Editing a minibinder against a bacterial oxidoreductase-like protein

The target is a bacterial Gfo/Idh/MocA-like oxidoreductase N-terminal domain-containing protein.

Target sequence: MRKITILMIGLGRIGGKFYEQFTQMNSENIEIIGISEPNRDNPLLDDAQDRGIPNFPDFEEALDQFGSEIDIIMDTSNRAELKQAIRQALQERKNQHTVLVPMVVDYLMWYLLPGSEAIPQSHHENIGY

Starting minibinder: SIFVFILSLNYNSREDRDMVRAFADFVEDHAPGGRIDEAAMERRRREDPNVRRFVDRMRAFQQ

Here is the predicted structure of the unmutated complex.
């Protein structure tokens, strides 16, 4: 089976946990191909560099470099305007392969992470596609 | 893994979105620490067609 390639947008509390899970899984089937974290002080950026995972503070640069090599975009923010910007950027580039994962998928996977904590109430808003 | 299954679904499909939402609602209360309560899952699978669809497809994927 070919690896599912992921662009992680944001390595905050939730996105960082997924980053750690997927890099530590050492799975044949999931690969983080790039990250987009604008906060240069985020400590996971050192880990990403050690693993050869490029950081694109502007996510559109990752779309320009990888294009359809990206299977999945994960954005764990609770910001509808960011999700719309991502969809628009894919459309502008005529990318019909890459899929932005809906927020409900992020919550489902969060509940299935080992030792997961309850998601704060504010993250339940705008669950949808 | 279950993560590979979830990430492989077609999120342009209403059917796939509905079954994911139903399963997410189930695990919110029935997967403490990331471990699914299997007995609760079997009961919900019988009661909810969307959970049944998710569970049956998940099991088929893992074969």
């Amino acid at each position: 089976m070919r690896k599912i390639t992921i662009l992680m947008i944001g390595l905050g509390r939730i996105g960082g946990k997924f980053y750690e899970q997927f890099t530590q899984m050492n799975s044949e089937n999931i690969e983080i191909i790039g990250i987009s974290e604008p906060n240069r002080d985020n400590p996971l950026l050192d880990d990403a560099q050690d693993r050869g995972i490029p950081n694109f503070p502007d996510f559109e640069e990752a779309l320009d470099q990888f294009g359809s090599e990206i299977d999945i975009i994960m954005d764990t923010s609770n910001r509808a305007e960011l999700k719309q910007a991502i969809r628009q950027a894919l459309q502008e580039r005529k990318n019909q392969h890459t899929v932005l994962v809906p927020m409900v998928v992020d919550y489902l996977m969060w509940y299935l992470l080992p030792g997961s904590e309850a998601i704060p109430q504010s993250h339940h808003e705008n669950i949808g596609y | 893994s279950i993560f590979v299954f979830i990430l492989s679904l077609n999120y342009n499909s209403r059917e796939d979105r509905d079954m994911v939402r139903a399963f997410a609602d189930f695990v919110e209360d029935h997967a403490p620490g990331g471990r699914i309560d299997e007995a609760a899952m079997e009961r919900r699978r019988r009661e909810d067609p969307n959970v049944r669809r998710f569970v049956d497809r998940m099991r088929a994927f893992q074969q």

Every structure and binding outcome here is predicted, with nothing measured experimentally.

1. R21Y has a neutral predicted effect, so the starting design remains the template, the best design so far. In binder helix 2, Arg21 only grazes the target, whereas tyrosine rests against target Val104. Binder Phe54 meanwhile loses target Leu108, which may cancel the gain.

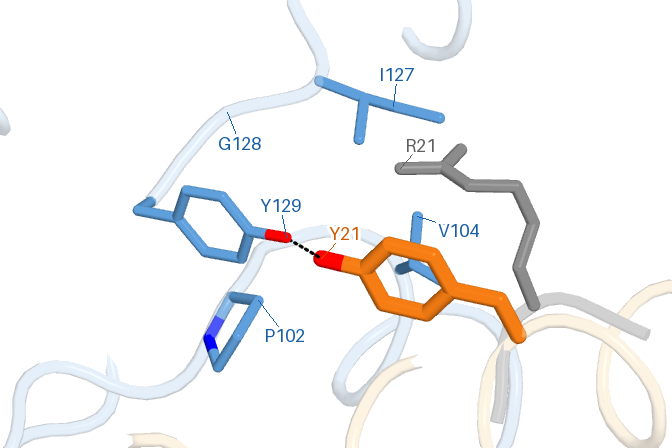
R21Y near target Val104, Ile127 and Tyr129, with the old side chain gray, the new one orange and target residues blue. Only one of the repeated predictions is pictured each time, with dashes for its possible hydrogen bonds; the text counts only contacts that most of the models share.

2. The predicted effect of A24H is positive, and this variant becomes the template. Binder Ala24, in helix 2, reaches only target Leu108, while histidine also meets Val104, Tyr107 and Tyr111. Its ring probably covers a face of the target helix that a methyl group leaves open. Binder Glu28 and the Gly34 backbone also gain hydrogen bonds to target Tyr111.

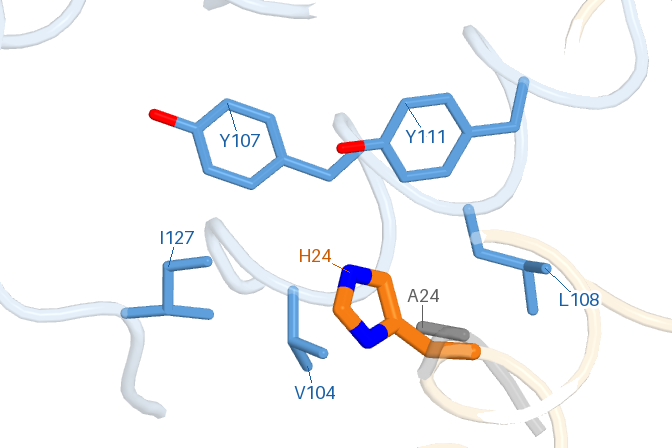
A24H beside target Val104, Tyr107, Leu108 and Tyr111.

3. F3L+H24D has a strongly negative predicted effect. The binder can no longer be placed reliably. In the template, Phe3 of helix 1 lies against target Gln21, Phe22, Met109, Leu112 and Leu113. Leucine offers that patch less surface, and aspartate at binder position 24 would bring a charge to a largely nonpolar face. Either edit could be responsible.

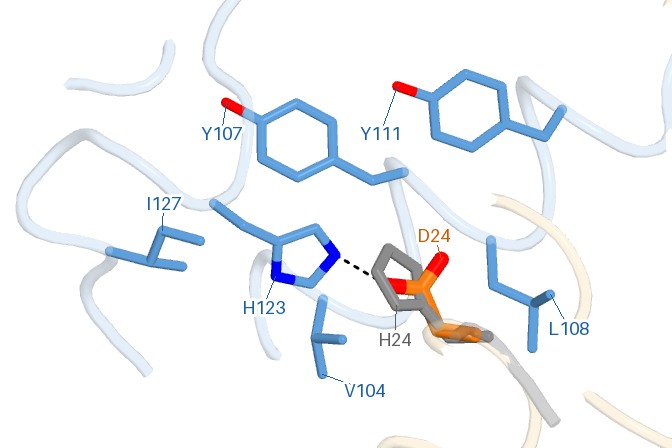
H24D with target Val104, Tyr107, Leu108 and Tyr111.

4. For V27A+E28K the predicted effect is positive, and both helix 2 edits are kept. Binder Ala27 retains target Tyr111 but gives up valine's contacts with Leu108 and Leu112. Binder Lys28 loses glutamate's hydrogen bond to target Tyr111, yet still lies along that ring and reaches His124. Binder Arg21 also settles against target Val104. The helix may seat better, though neither edit can be credited alone.

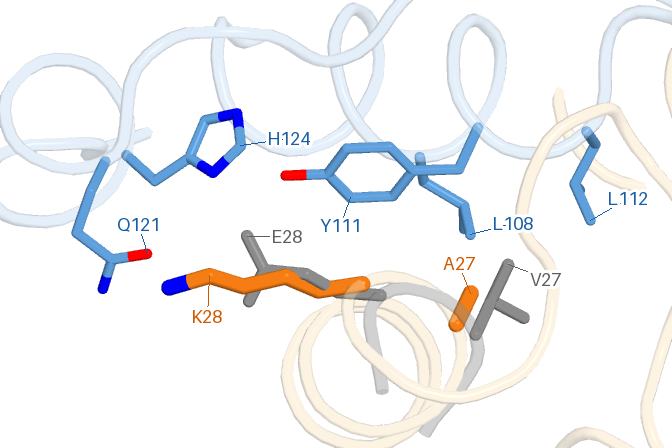
V27A+E28K near target Leu108, Tyr111, Leu112 and His124.

5. G33W has a negative predicted effect. The binder's loop glycine only skims the target, while tryptophan contacts target Ser116 and Glu117 and makes a backbone hydrogen bond with Tyr111. Those polar neighbors may offer a large ring too little to repay the loss of glycine's backbone freedom.

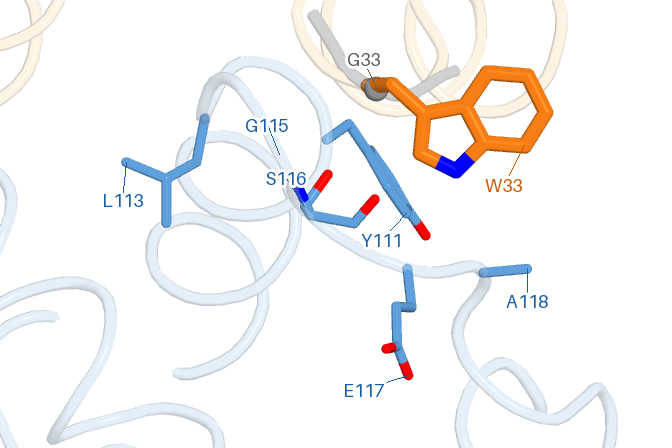
G33W alongside target Tyr111, Ser116 and Glu117.

6. R21Y, tried on the current template, has a positive predicted effect and is carried forward. Binder Arg21 touches target Val104 and hydrogen-bonds to the Ile127 backbone, whereas tyrosine lies against Val104 and Tyr129. Binder Tyr11 gains target Val99 and Tyr129, and binder Val20 gains target Val104, although binder Arg17 loses its backbone hydrogen bond to target Tyr129. Since this edit is neutral in variant 1, its value apparently depends on the intervening changes to helix 2.

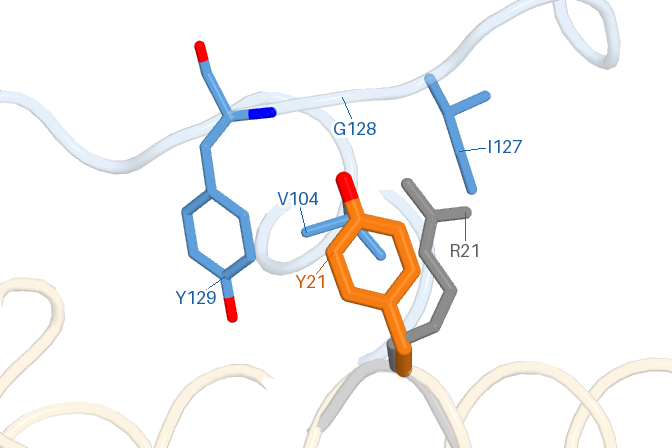
R21Y with target Val104, Ile127, Gly128 and Tyr129.

7. With V4A+Y11M+R35K, the predicted effect is negative. Binder Ala4 keeps valine's partners, target Asn29 and Ile30, and binder loop position 35 has no stable contact either way. In the loop after helix 1, binder Met11 holds target Pro102 and Val105 but lacks tyrosine's reach to Val99 and Tyr129. Binder Tyr21 also loses target Tyr129, so looser packing there may be the cost.

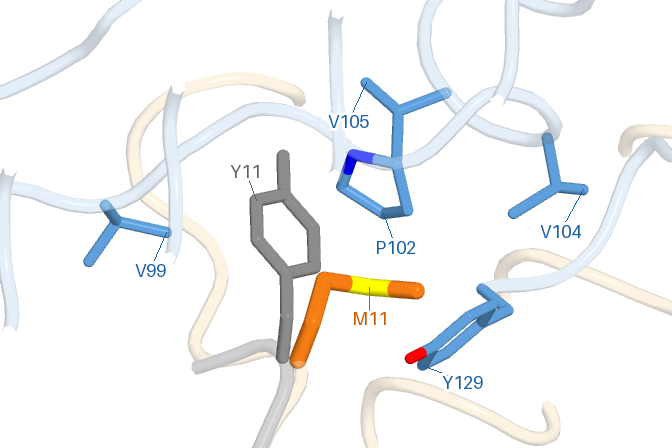
Y11M near target Val99, Pro102, Val105 and Tyr129.

8. A27L is negative in its predicted effect. Leucine adds target Leu108 and Leu112 to alanine's contact with Tyr111, but binder Phe61 loses target Met1. Together with variant 4, this suggests that bulk here shifts how the binder sits, even when the added contacts are hydrophobic.

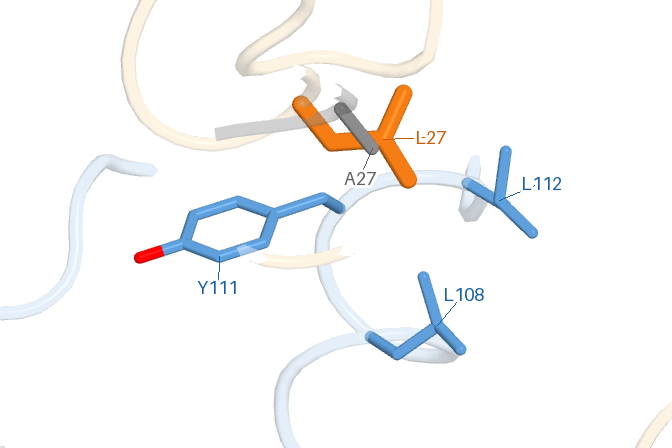
A27L facing target Leu108, Tyr111 and Leu112.

9. The predicted effect of G33L is negative. In this template, binder Gly33 shares a backbone hydrogen bond with target Gly115. Leucine loses it and only brushes the surface. With tryptophan also disfavored, the loop probably needs a shape that glycine adopts most easily.

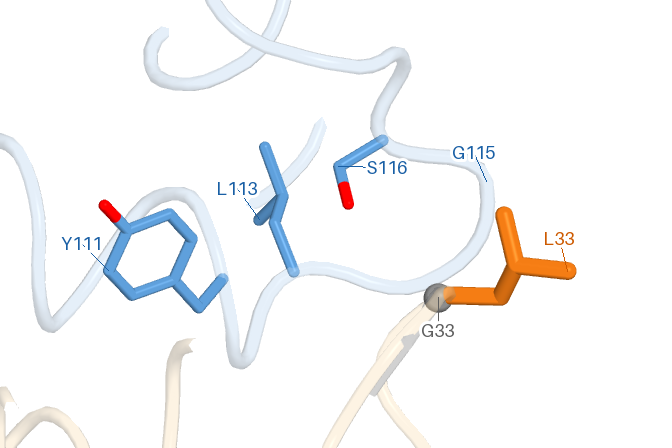
G33L beside target Tyr111, Leu113, Gly115 and Ser116.

10. F3I+I36V produces a large negative predicted effect. Binder Ile3 keeps target Phe22 and Met109 and adds Met25, but loses phenylalanine's contacts with Leu112 and Leu113. Shortening binder loop residue Ile36 removes another contact with target Leu112, and packing around target Val104 and Tyr129 thins too. Uncovering these target leucines is a plausible cause, to which both edits could contribute.

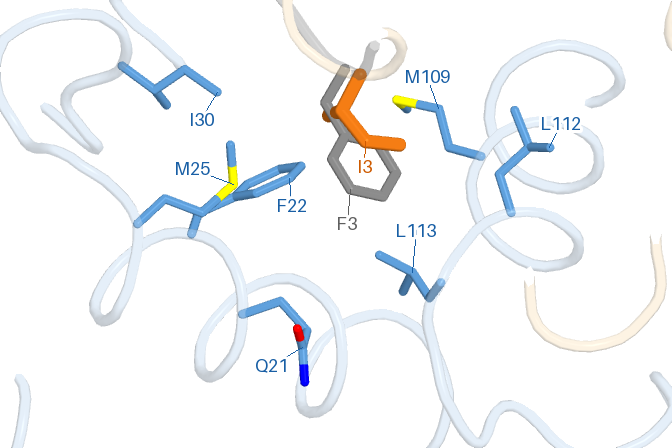
F3I among target Phe22, Met25, Met109, Leu112 and Leu113.

11. Y11M+V20I+R35K has a positive predicted effect, and all three edits enter the template. Binder Met11 keeps tyrosine's partners, target Val99, Pro102, Val105 and Tyr129, while adding Val101 and a backbone hydrogen bond to Tyr129. In helix 2, binder Ile20 spans target Val104 and Val105, where valine meets only Val104. Binder Lys35, like the arginine, has no lasting contact. Variant 7 shares Y11M+R35K, so the difference lies in adding V20I, keeping binder Val4, or both. Flexible methionine may fit this valine-rich patch only with such support.

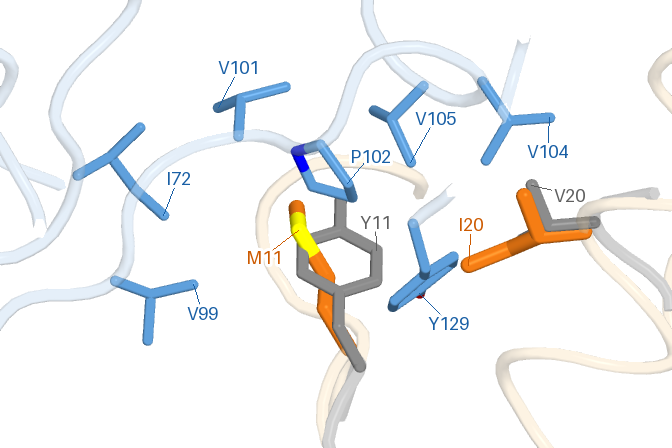
Y11M+V20I with target Val99, Val101, Pro102, Val104, Val105 and Tyr129.

12. For S8V, the predicted effect is negative. Binder Ser8, in helix 1, hardly reaches target Met1 and Ile4, while valine sits against Ile4. Elsewhere, binder Met11 loses target Val99, the backbone hydrogen bonds of binder Gly33 and Gly34 rearrange, and binder Phe23 and Ile36 gain target Leu112. These mixed changes do not clearly explain the result.

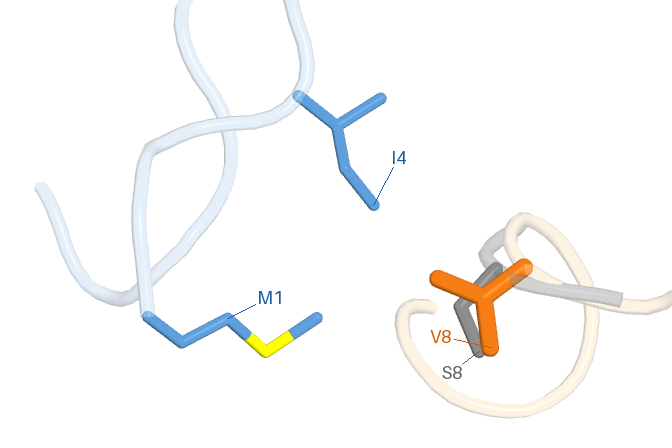
S8V next to target Met1 and Ile4.

13. F3V+V4A+M11N has a sharply negative predicted effect. No dependable binding arrangement emerges. The edits shrink binder Phe3, trim binder Val4 where it meets target Met1, Asn29 and Ile30, and replace binder Met11 with a polar amide. Losing so much nonpolar surface is the likely problem, though the individual costs cannot be separated.

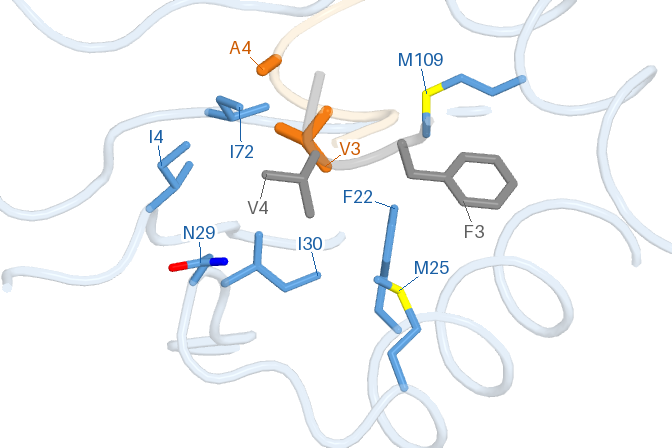
F3V+V4A near target Phe22, Asn29, Ile30 and Met109.

14. The predicted effect of Y21L+F23W+A31Y is strongly negative. Binder Leu21 keeps target Val104 and Tyr129 but loses Ile127 and tyrosine's hydrogen bond to the Tyr129 backbone. Binder Trp23 touches only target Leu108, as phenylalanine does. Binder loop residue Tyr31 leans on target Tyr111, which alanine scarcely reaches, while binder Ala27 and Gly33 lose their contacts with it. Both the missing hydroxyl and crowding by larger rings may matter.

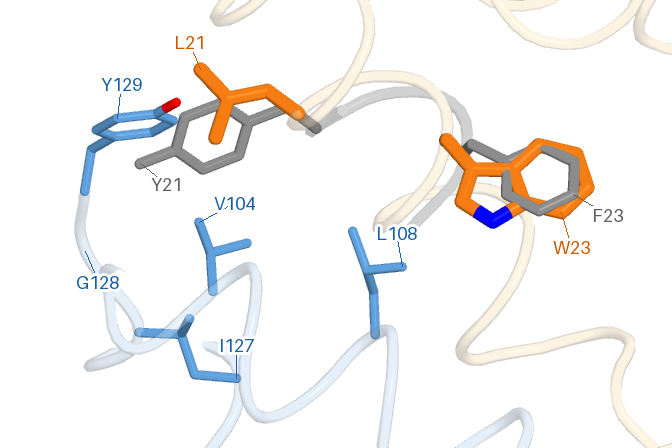
Y21L+F23W with target Val104, Leu108, Ile127 and Tyr129.

15. I6L+S8L+A27E has a large negative predicted effect. The binder's position becomes uncertain, so the clues come from the template. There, binder Ile6 in helix 1 contacts target Leu108 and Met109, and leucine would change that fit. The other edits enlarge binder positions 8 and 27, where added bulk is already disfavored, and put a charge near target Tyr111.

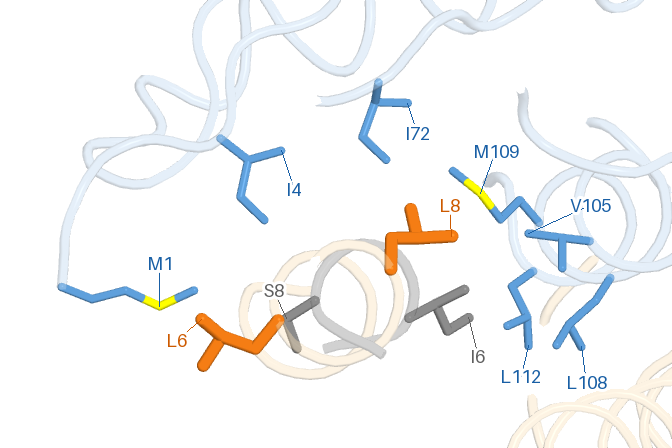
I6L+S8L overlaid on the template's pose, near target Met1, Ile4, Leu108 and Met109.

16. With L7N+N12A+I20L, the predicted effect is strongly negative. The modelled complex is too uncertain to show new contacts. In the template, binder Leu7 meets target Met109, binder Asn12 grazes target Val99, and binder Ile20 covers target Val104 and Val105. A polar asparagine on the hydrophobic face of helix 1 is a reasonable suspect, but it is not tested alone.

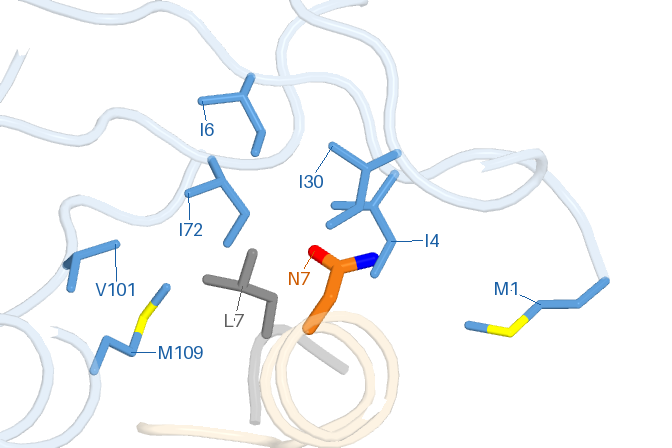
L7N superimposed on the template's pose, with target Ile4, Ile30, Ile72 and Met109.

17. R17Y has a negative predicted effect. Binder Arg17, in helix 2, rests on target Tyr129, and tyrosine adds Pro102 and Val104. However, binder Met11 loses both its packing and its hydrogen bond with target Tyr129, and binder Ile20 loses target Val104. The new ring seems to compete for surface its neighbors already cover.

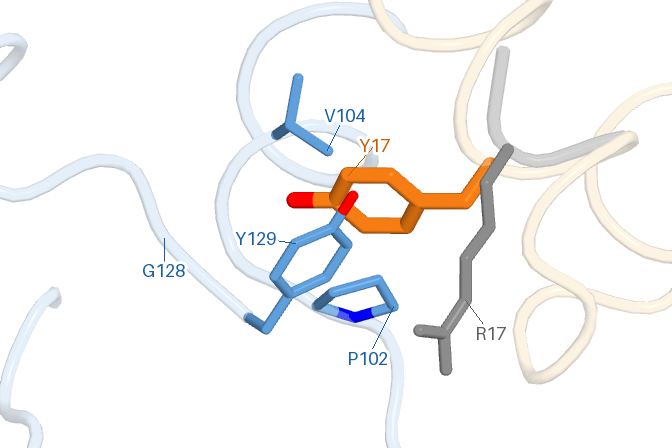
R17Y beside target Pro102, Val104, Gly128 and Tyr129.

The best design overall is variant 11, which carries Y11M+V20I+R21Y+A24H+V27A+E28K+R35K. Relative to the start, the predicted effect is strongly positive, and the interface is modelled with confidence.

Final sequence: SIFVFILSLNMNSREDRDMIYAFHDFAKDHAPGGKIDEAAMERRRREDPNVRRFVDRMRAFQQ

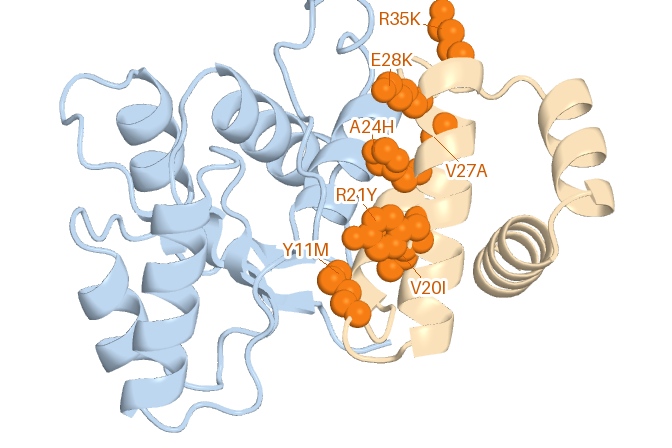
The final complex, with the target pale blue, the binder pale orange and side chains that differ from the start as orange spheres.

The predictions favor a binder that covers the target's hydrophobic helix from Val104 to Leu112, along with nearby Phe22 and Tyr129. On binder helix 1, that means aromatic Phe3 supported by aliphatic Ile2, Val4, Ile6 and Leu7. Around target Val104, Val105 and Tyr129, they favor the binder's combination of flexible Met11, branched Ile20 and hydrogen-bonding Tyr21, with Arg17 retained. Facing target Tyr111, they favor a polar ring at binder His24, small Ala27 paired with long Lys28, and a loop whose Gly33 and Gly34 supply backbone hydrogen bonds.

They disfavor extra bulk at binder positions 8, 27 and 33 and tyrosine at 17, even where these add contacts. Variants that shrink binder Phe3 or bring short polar or acidic side chains onto the hydrophobic face also fare much worse in prediction, although that evidence comes entirely from combined edits.